Engineer: This site on an acyl-CoA thioesterase from Pseudomonadota sets a strand edge, with backbone groups available for hydrogen bonding, beside a helix bearing both greasy and charged side chains. How does a 68-residue minibinder satisfy both?

The target is: MPADTNAYGDIFGGWLVSLMDAAAGLIAARRAKGRAVTVAMDGMQFLHPVKVGDEVSVYGEITRVGRTSMTIQVEAWRRLRESEDTCKVTEAVFTFVAIDENGRPRPVGG

The starting binder is: DDDDDRILVIVFLGRGTKEGYPEDGYLYLFFFDKNNELVKKNKLKLSPDAKNLESLRKVFYKEYKKFR

Co-folded model of the target and the binder:
Amino acid sequence: MPADTNAYGDIFGGWLVSLMDAAAGLIAARRAKGRAVTVAMDGMQFLHPVKVGDEVSVYGEITRVGRTSMTIQVEAWRRLRESEDTCKVTEAVFTFVAIDENGRPRPVGG
Amino acid sequence: DDDDDRILVIVFLGRGTKEGYPEDGYLYLFFFDKNNELVKKNKLKLSPDAKNLESLRKVFYKEYKKFR
């Protein structure tokens, strides 16, 4: 039996987006030294499917820091279980905003 | 400015649900500084409850607290 019996045999793309968002959120929160929330995802492209058994790598990097915002380039890559070959499966630009304890925007930084 | 602006997350996907969510596997977190030097790493098992966005964010937020 296939390891996954849904209609496509693929990992749900929403899960992948959630992983990318969570990864970007970690570096955003560390840079903001506190809470940060996603306010935009831009340029999202799903280039290849991800399947059960794949190794998924998500790379995130802050590329710009504004007064309250952070721009983060995020890429997702897969490696097939039995191969050294990898390919990019998704990329996007995320925007996070640092927020205070009341959920209002605040300056980024320490 | 001391920050680790780069992250690598590696997930090995073992099995998935019929809805296409992973239910086991490993998650590795690697944080790098601006000079691409590794400053922190963690290894976590994916839980059966990581099938929704809120559960995944809780796992990642828990790791964020360890780094503050």
């Amino acid at each position: 039996m296939p390891a996954d019996t849904n209609a496509y045999g693929d990992i749900f793309g929403g899960w992948l987006v959630s992983l990318m968002d969570a990864a970007a959120g970690l570096i955003a929160a560390r840079r903001a030294k506190g809470r940060a929330v996603t306010v935009a995802m831009d340029g999202m492209q799903f280039l290849h499917p991800v399947k059960v058994g794949d190794e998924v790598s998500v790379y995130g990097e802050i590329t710009r820091v504004g007064r309250t915002s952070m721009t983060i380039q995020v890429e997702a890559w897969r490696r097939l279980r039995e191969s050294e070959d990898t390919c990019k499966v998704t990329e996007a630009v995320f925007t996070f905003v640092a927020i205070d304890e009341n959920g209002r925007p605040r300056p980024v930084g320490g | 400015d001391d920050d680790d602006d780069r992250i690598l997350v590696i997930v090995f996907l073992g099995r998935g649900t019929k809805e296409g969510y992973p239910e086991d596997g490993y998650l590795y977190l690697f944080f790098f500084d601006k000079n691409n030097e590794l400053v922190k790493k963690n290894k976590l098992k994916l839980s059966p409850d990581a099938k929704n966005l809120e559960s995944l964010r809780k796992v990642f937020y828990k790791e964020y607290k360890k780094f503050r």

Analyst: All structures and binding effects here are computed, and none has been tested experimentally. Initially, the binder's first strand pairs with that edge while its helix lies against the target's helix. Each round makes substitutions in the best binder so far, the parent.

Engineer: Take D1N+D5I+F12T. D1 has no steady contact, loop residue D5 bonds to target R31 and I62, and F12 grazes target D54 and E55. Does this compromise predicted recognition?

Analyst: No, recognition improves, and this becomes the parent. N1 rests on target R31, and I5 on target I27 and R30. Covering nonpolar helix surface may help, though no substitution is isolated.

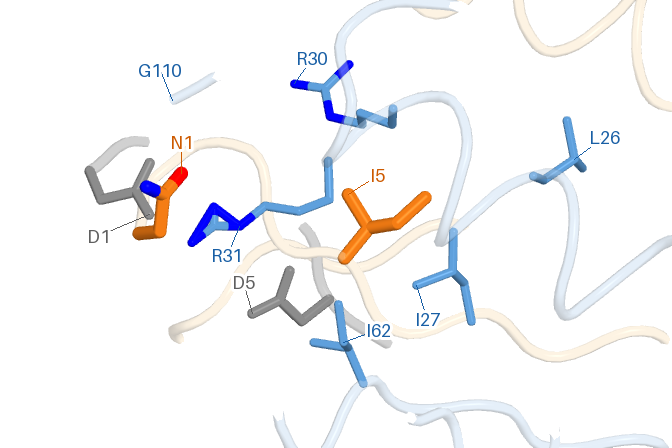
D5I and D1N near target I27, R30, R31 and I62, with old side chains gray, new ones orange and target residues blue. These views use one predicted model apiece and draw its polar contacts as dashes; the text counts only contacts that most of the models share.

Engineer: N1 and D3 touch target R31, D3 pairs with target K33, and strand residue I7 contacts target A23, L26, I27 and G60. Would N1D+D3Y+I7A be a step backward?

Analyst: Yes, predicted binding worsens greatly, and no reliable pose emerges. Lost nonpolar bulk or lost charge pairing could be responsible.

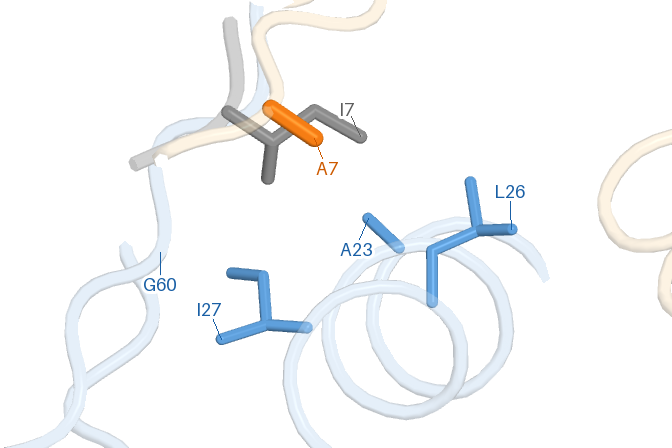
I7A beside target A23, L26, I27 and G60.

Engineer: Strand residue R6 forms a salt bridge with target E61, and loop residue G16 skims target A7 and V52. Is R6K+G16P expected to keep, gain or lose binding?

Analyst: Likely to gain, and both substitutions carry forward. K6 lies against target Y59 and E61 without the salt bridge, while P16 brushes target V52. Lysine may fit better, or proline may stiffen the loop.

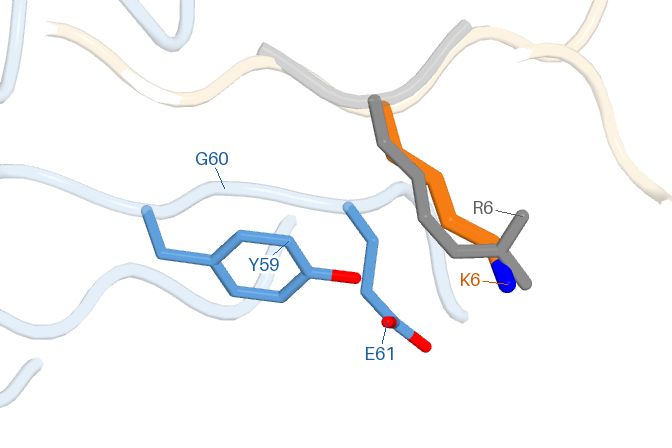
R6K beside target Y59, G60 and E61.

Engineer: D4 pairs with target R31, R15 sits near the like-charged target R81, and helix residue F60 covers target L19, A22 and L26. Would D4K+R15Q+F60A be preferred over the parent?

Analyst: No, the parent is predicted to bind far better, and the variant cannot be placed confidently. Charge reversal and removal of the aromatic ring are both plausible causes.

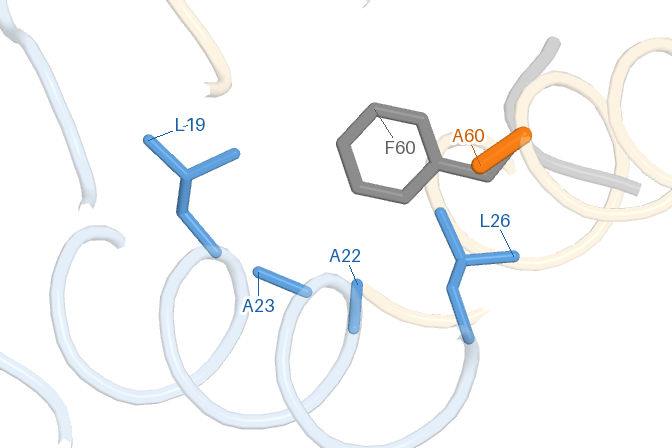
F60A facing target L19, A22, A23 and L26.

Engineer: Loop residues Y21 and D24 make no steady target contact. Say whether Y21H+D24E raises binding.

Analyst: It doesn't; modelled binding is flat, so the parent stays. Neither replacement engages the target, which probably explains the indifference.

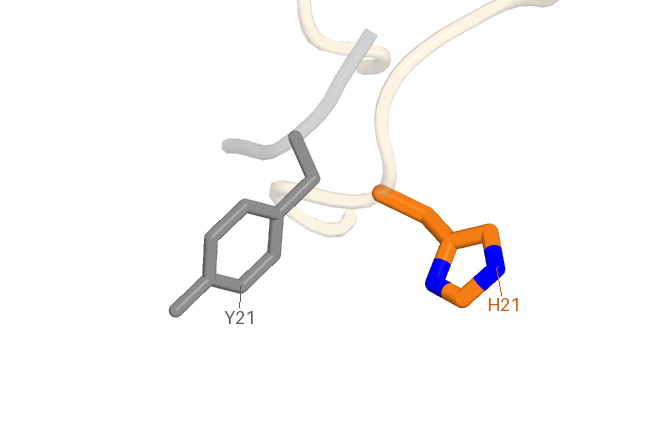
Y21H, with the old binder laid onto the new pose and no target residue close enough to draw.

Engineer: Loop residue D3 now forms salt bridges with target R30 and K33 and touches target R31. Does D3N compromise recognition?

Analyst: Yes, predicted recognition is compromised. N3 keeps only the contact with target R31. Asparagine is similar in size but neutral, suggesting that charge matters beside this basic patch.

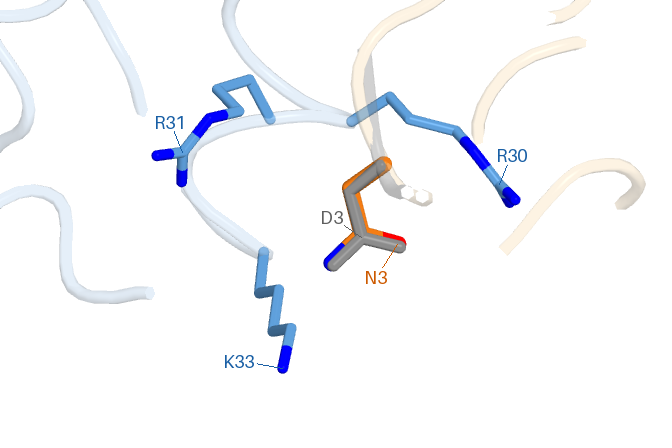
D3N near target R30, R31 and K33.

Engineer: D3N+Y21H+N35K removes that same charge and alters two loop residues lacking steady contacts. Would it be a step backward?

Analyst: No, more like standing still in the predictions, and the parent remains. None of the new residues holds the target, but binder D4 switches its salt bridge from target R31 to R30, and binder I5 gains a backbone bond to target I62. That rearrangement may offset the lost charge.

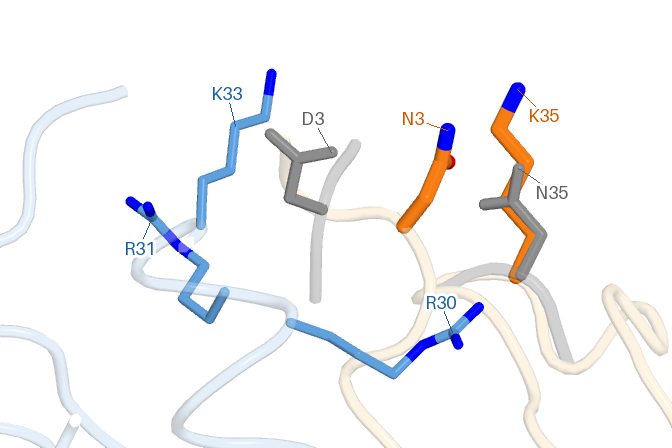
D3N and N35K, shown with target R30, R31 and K33.

Engineer: I7 leans on target L26 and I27, with a backbone bond to target G60. Should I7A alone keep, gain or lose binding?

Analyst: Likely to lose it heavily, with no dependable pose. Alanine can make the same backbone bond, so the missing side-chain bulk appears decisive.

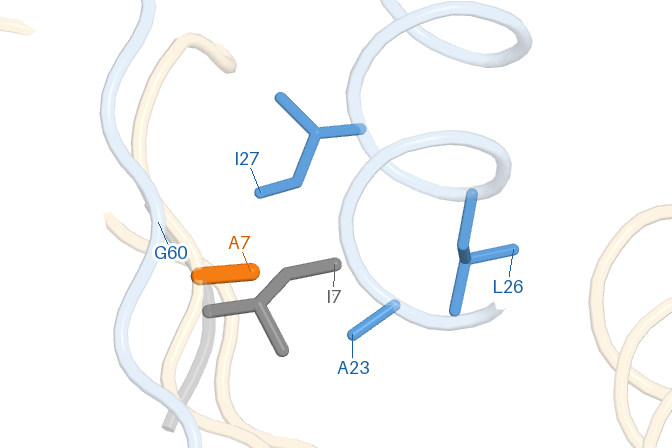
I7A opposite target A23, L26, I27 and G60.

Engineer: V9 pairs with the backbone of target V58, E23 grazes target R81, and helix residue Y64 contacts target L26, A29 and R30. Would V9R+E23Y+Y64W be preferred over the parent?

Analyst: No, the parent's computed binding is far better, and the variant finds no convincing placement. Arginine may put charge into a greasy seam, or tryptophan may crowd the helix; the effects cannot be separated.

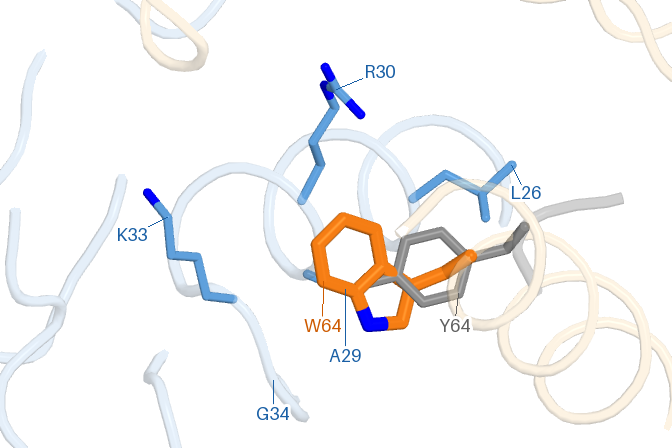
Y64W beside target L26, A29, R30, K33 and G34.

Engineer: R15 remains near target R81, while loop residues A50 and N52 lack steady contacts. Say whether R15K+A50H+N52D raises binding.

Analyst: It does, by a large predicted margin, giving a new parent. K15 brushes target V52, H50 makes a backbone hydrogen bond to target W15, and D52 skims target S18. Binder V9 also gains contact with target L19. Less repulsion and the added bond could both contribute.

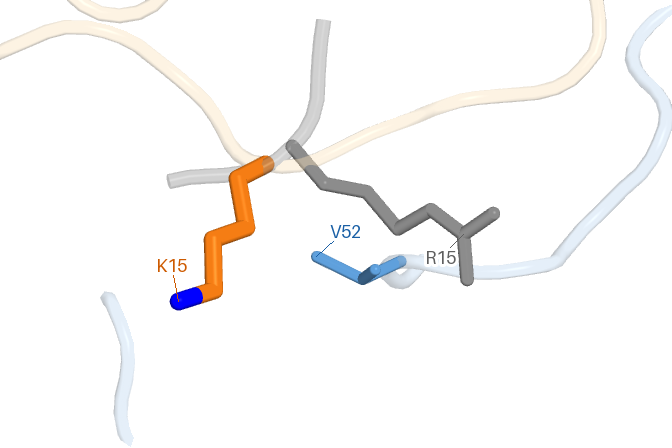
R15K near target V52, with the old binder laid onto the new pose.

Engineer: I5 covers target I27 and R30, and loop residue K18 just reaches target P2. Does I5V+K18R compromise recognition?

Analyst: Yes, severely, in the model. V5 keeps the same partners and R18 has no steady one, while binder N1, D3 and D4 lose some packing. The shorter valine may loosen that loop, but the contacts hardly explain so large a drop.

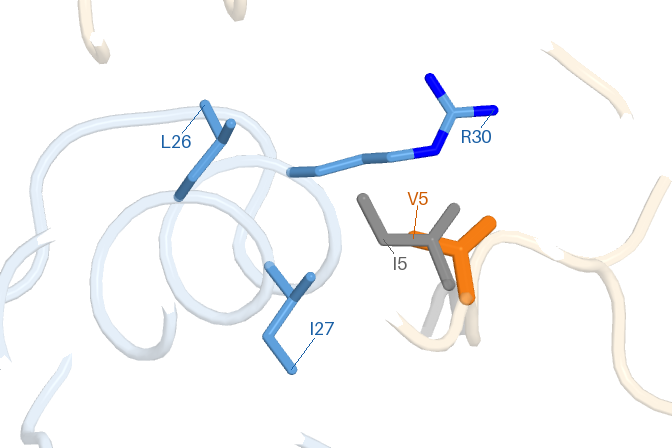
I5V beside target L26, I27 and R30.

Engineer: F60 sits against target L19, A22, A23 and L26. Would F60V be a step backward?

Analyst: Yes, predicted binding worsens sharply, leaving the pose uncertain. Valine is still hydrophobic, but probably too short to fill the space over the target's small alanines, and it suits helices poorly.

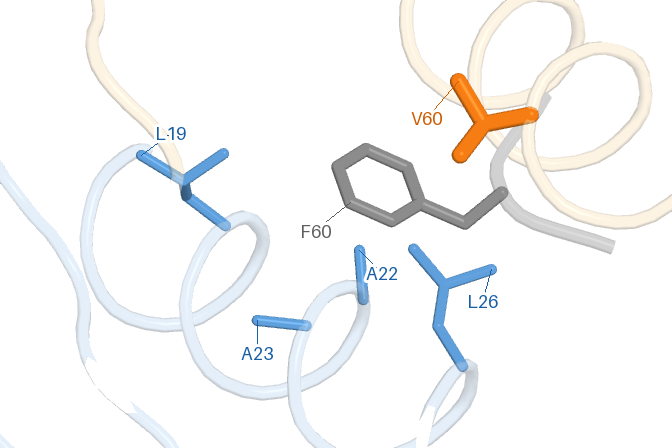
F60V facing target L19, A22, A23 and L26.

Engineer: Helix residue L53 touches target S18 and D21. Is L53S expected to keep, gain or lose binding?

Analyst: Likely to keep it, so the parent retains leucine. S53 holds both contacts and hydrogen-bonds to target D21. At this polar spot, the bond may compensate for lost bulk.

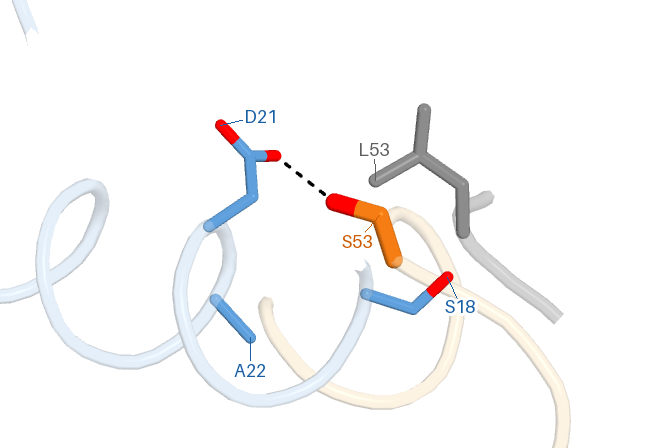
L53S beside target S18, D21 and A22.

Engineer: I7 contacts target A23, I27 and G60, P16 rests on target I11 and F12, and L53 meets target S18 and D21. Would I7V+P16Y+L53Y be preferred over the parent?

Analyst: No, the parent is expected to bind far better. V7 keeps its backbone bond but packs only against target I27, Y16 shifts to target V52, and Y53 adds a hydrogen bond to target D21. Thinner nonpolar packing at the strand and loop may outweigh that bond.

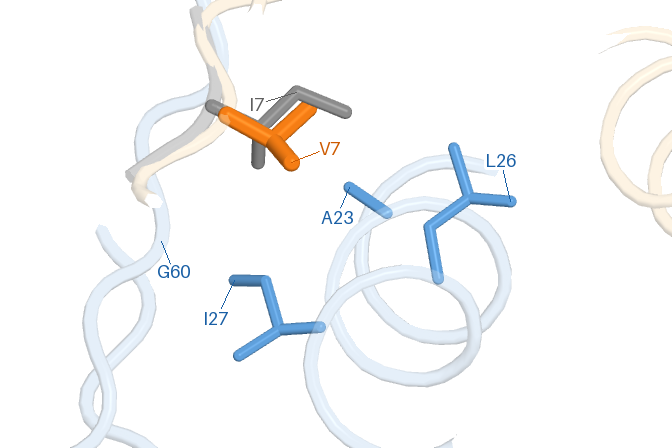
I7V beside target A23, L26, I27 and G60.

Engineer: D4 pairs with target R31 and touches target I62. Y64 lies across target L26, A29, R30 and K33, bonding to the backbone of target G34. Say whether D4Y+Y64I raises binding.

Analyst: It doesn't; it lowers predicted binding greatly, and no trustworthy pose results. Losing either the acid or tyrosine's reach and hydroxyl could account for it.

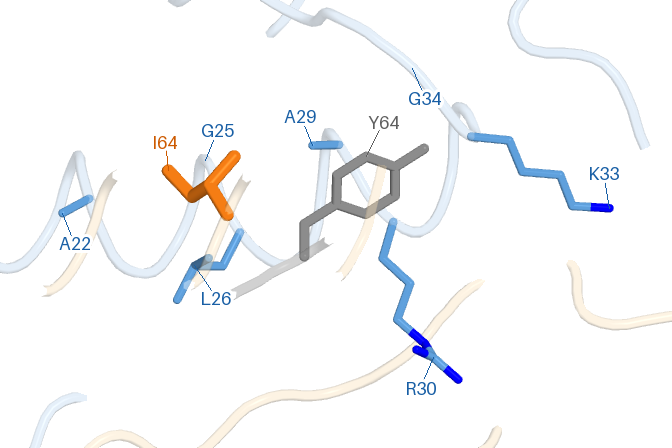
Y64I near target L26, A29, R30, K33 and G34.

Engineer: K40, on the binder's third strand, has no steady target contact. Does K40Y compromise recognition?

Analyst: No, predicted recognition improves, and the substitution is kept. Y40 has no steady contact either. Packing shifts elsewhere, with binder I7 regaining target L26, but the contacts offer no clear explanation.

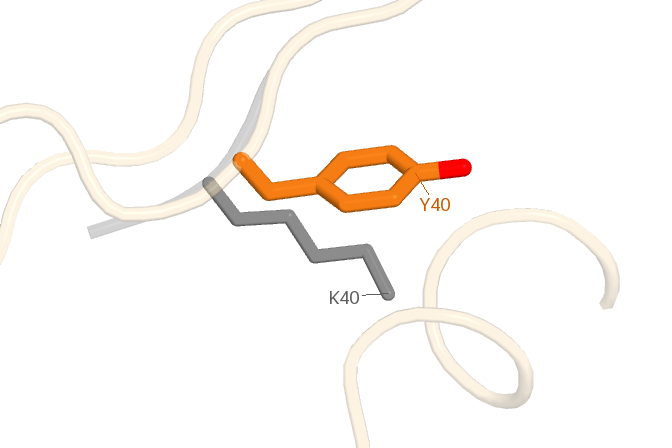
K40Y, with no target residue close enough to draw.

Engineer: Which design is best overall?

Analyst: The one carrying D1N+D5I+R6K+F12T+R15K+G16P+K40Y+A50H+N52D, which has a confidently modelled interface and is predicted to bind far better than the start.

Its sequence is: NDDDIKILVIVTLGKPTKEGYPEDGYLYLFFFDKNNELVYKNKLKLSPDHKDLESLRKVFYKEYKKFR

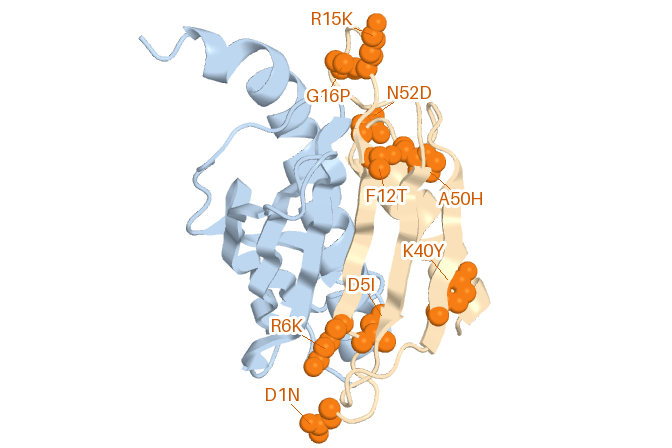
The final complex, with the target pale blue, the binder pale orange and side chains that differ from the start as orange spheres.

Engineer: What does this target want from a binder?

Analyst: The predictions favor a strand whose I7, V9, V11 and L13 backbones pair with the target's edge, plus substantial hydrophobic side chains against the target's helix around L19, A23, L26 and I27. The clearest evidence is for binder I7 and F60, since shrinking either alone is very costly.

Around that core, they favor acids at binder positions 3 and 4 facing the target's basic patch, although losing the charge at 3 is tolerated in one combination. Binder I5, P16, H50 and Y64 also look worth keeping, but their evidence comes from grouped substitutions. Binder position 53 accepts leucine or serine, and tyrosine at 40 seems to help indirectly. The predictions argue against trimming the hydrophobic anchors and, more tentatively, against charge at binder position 9 or positive side chains close to the target's arginines.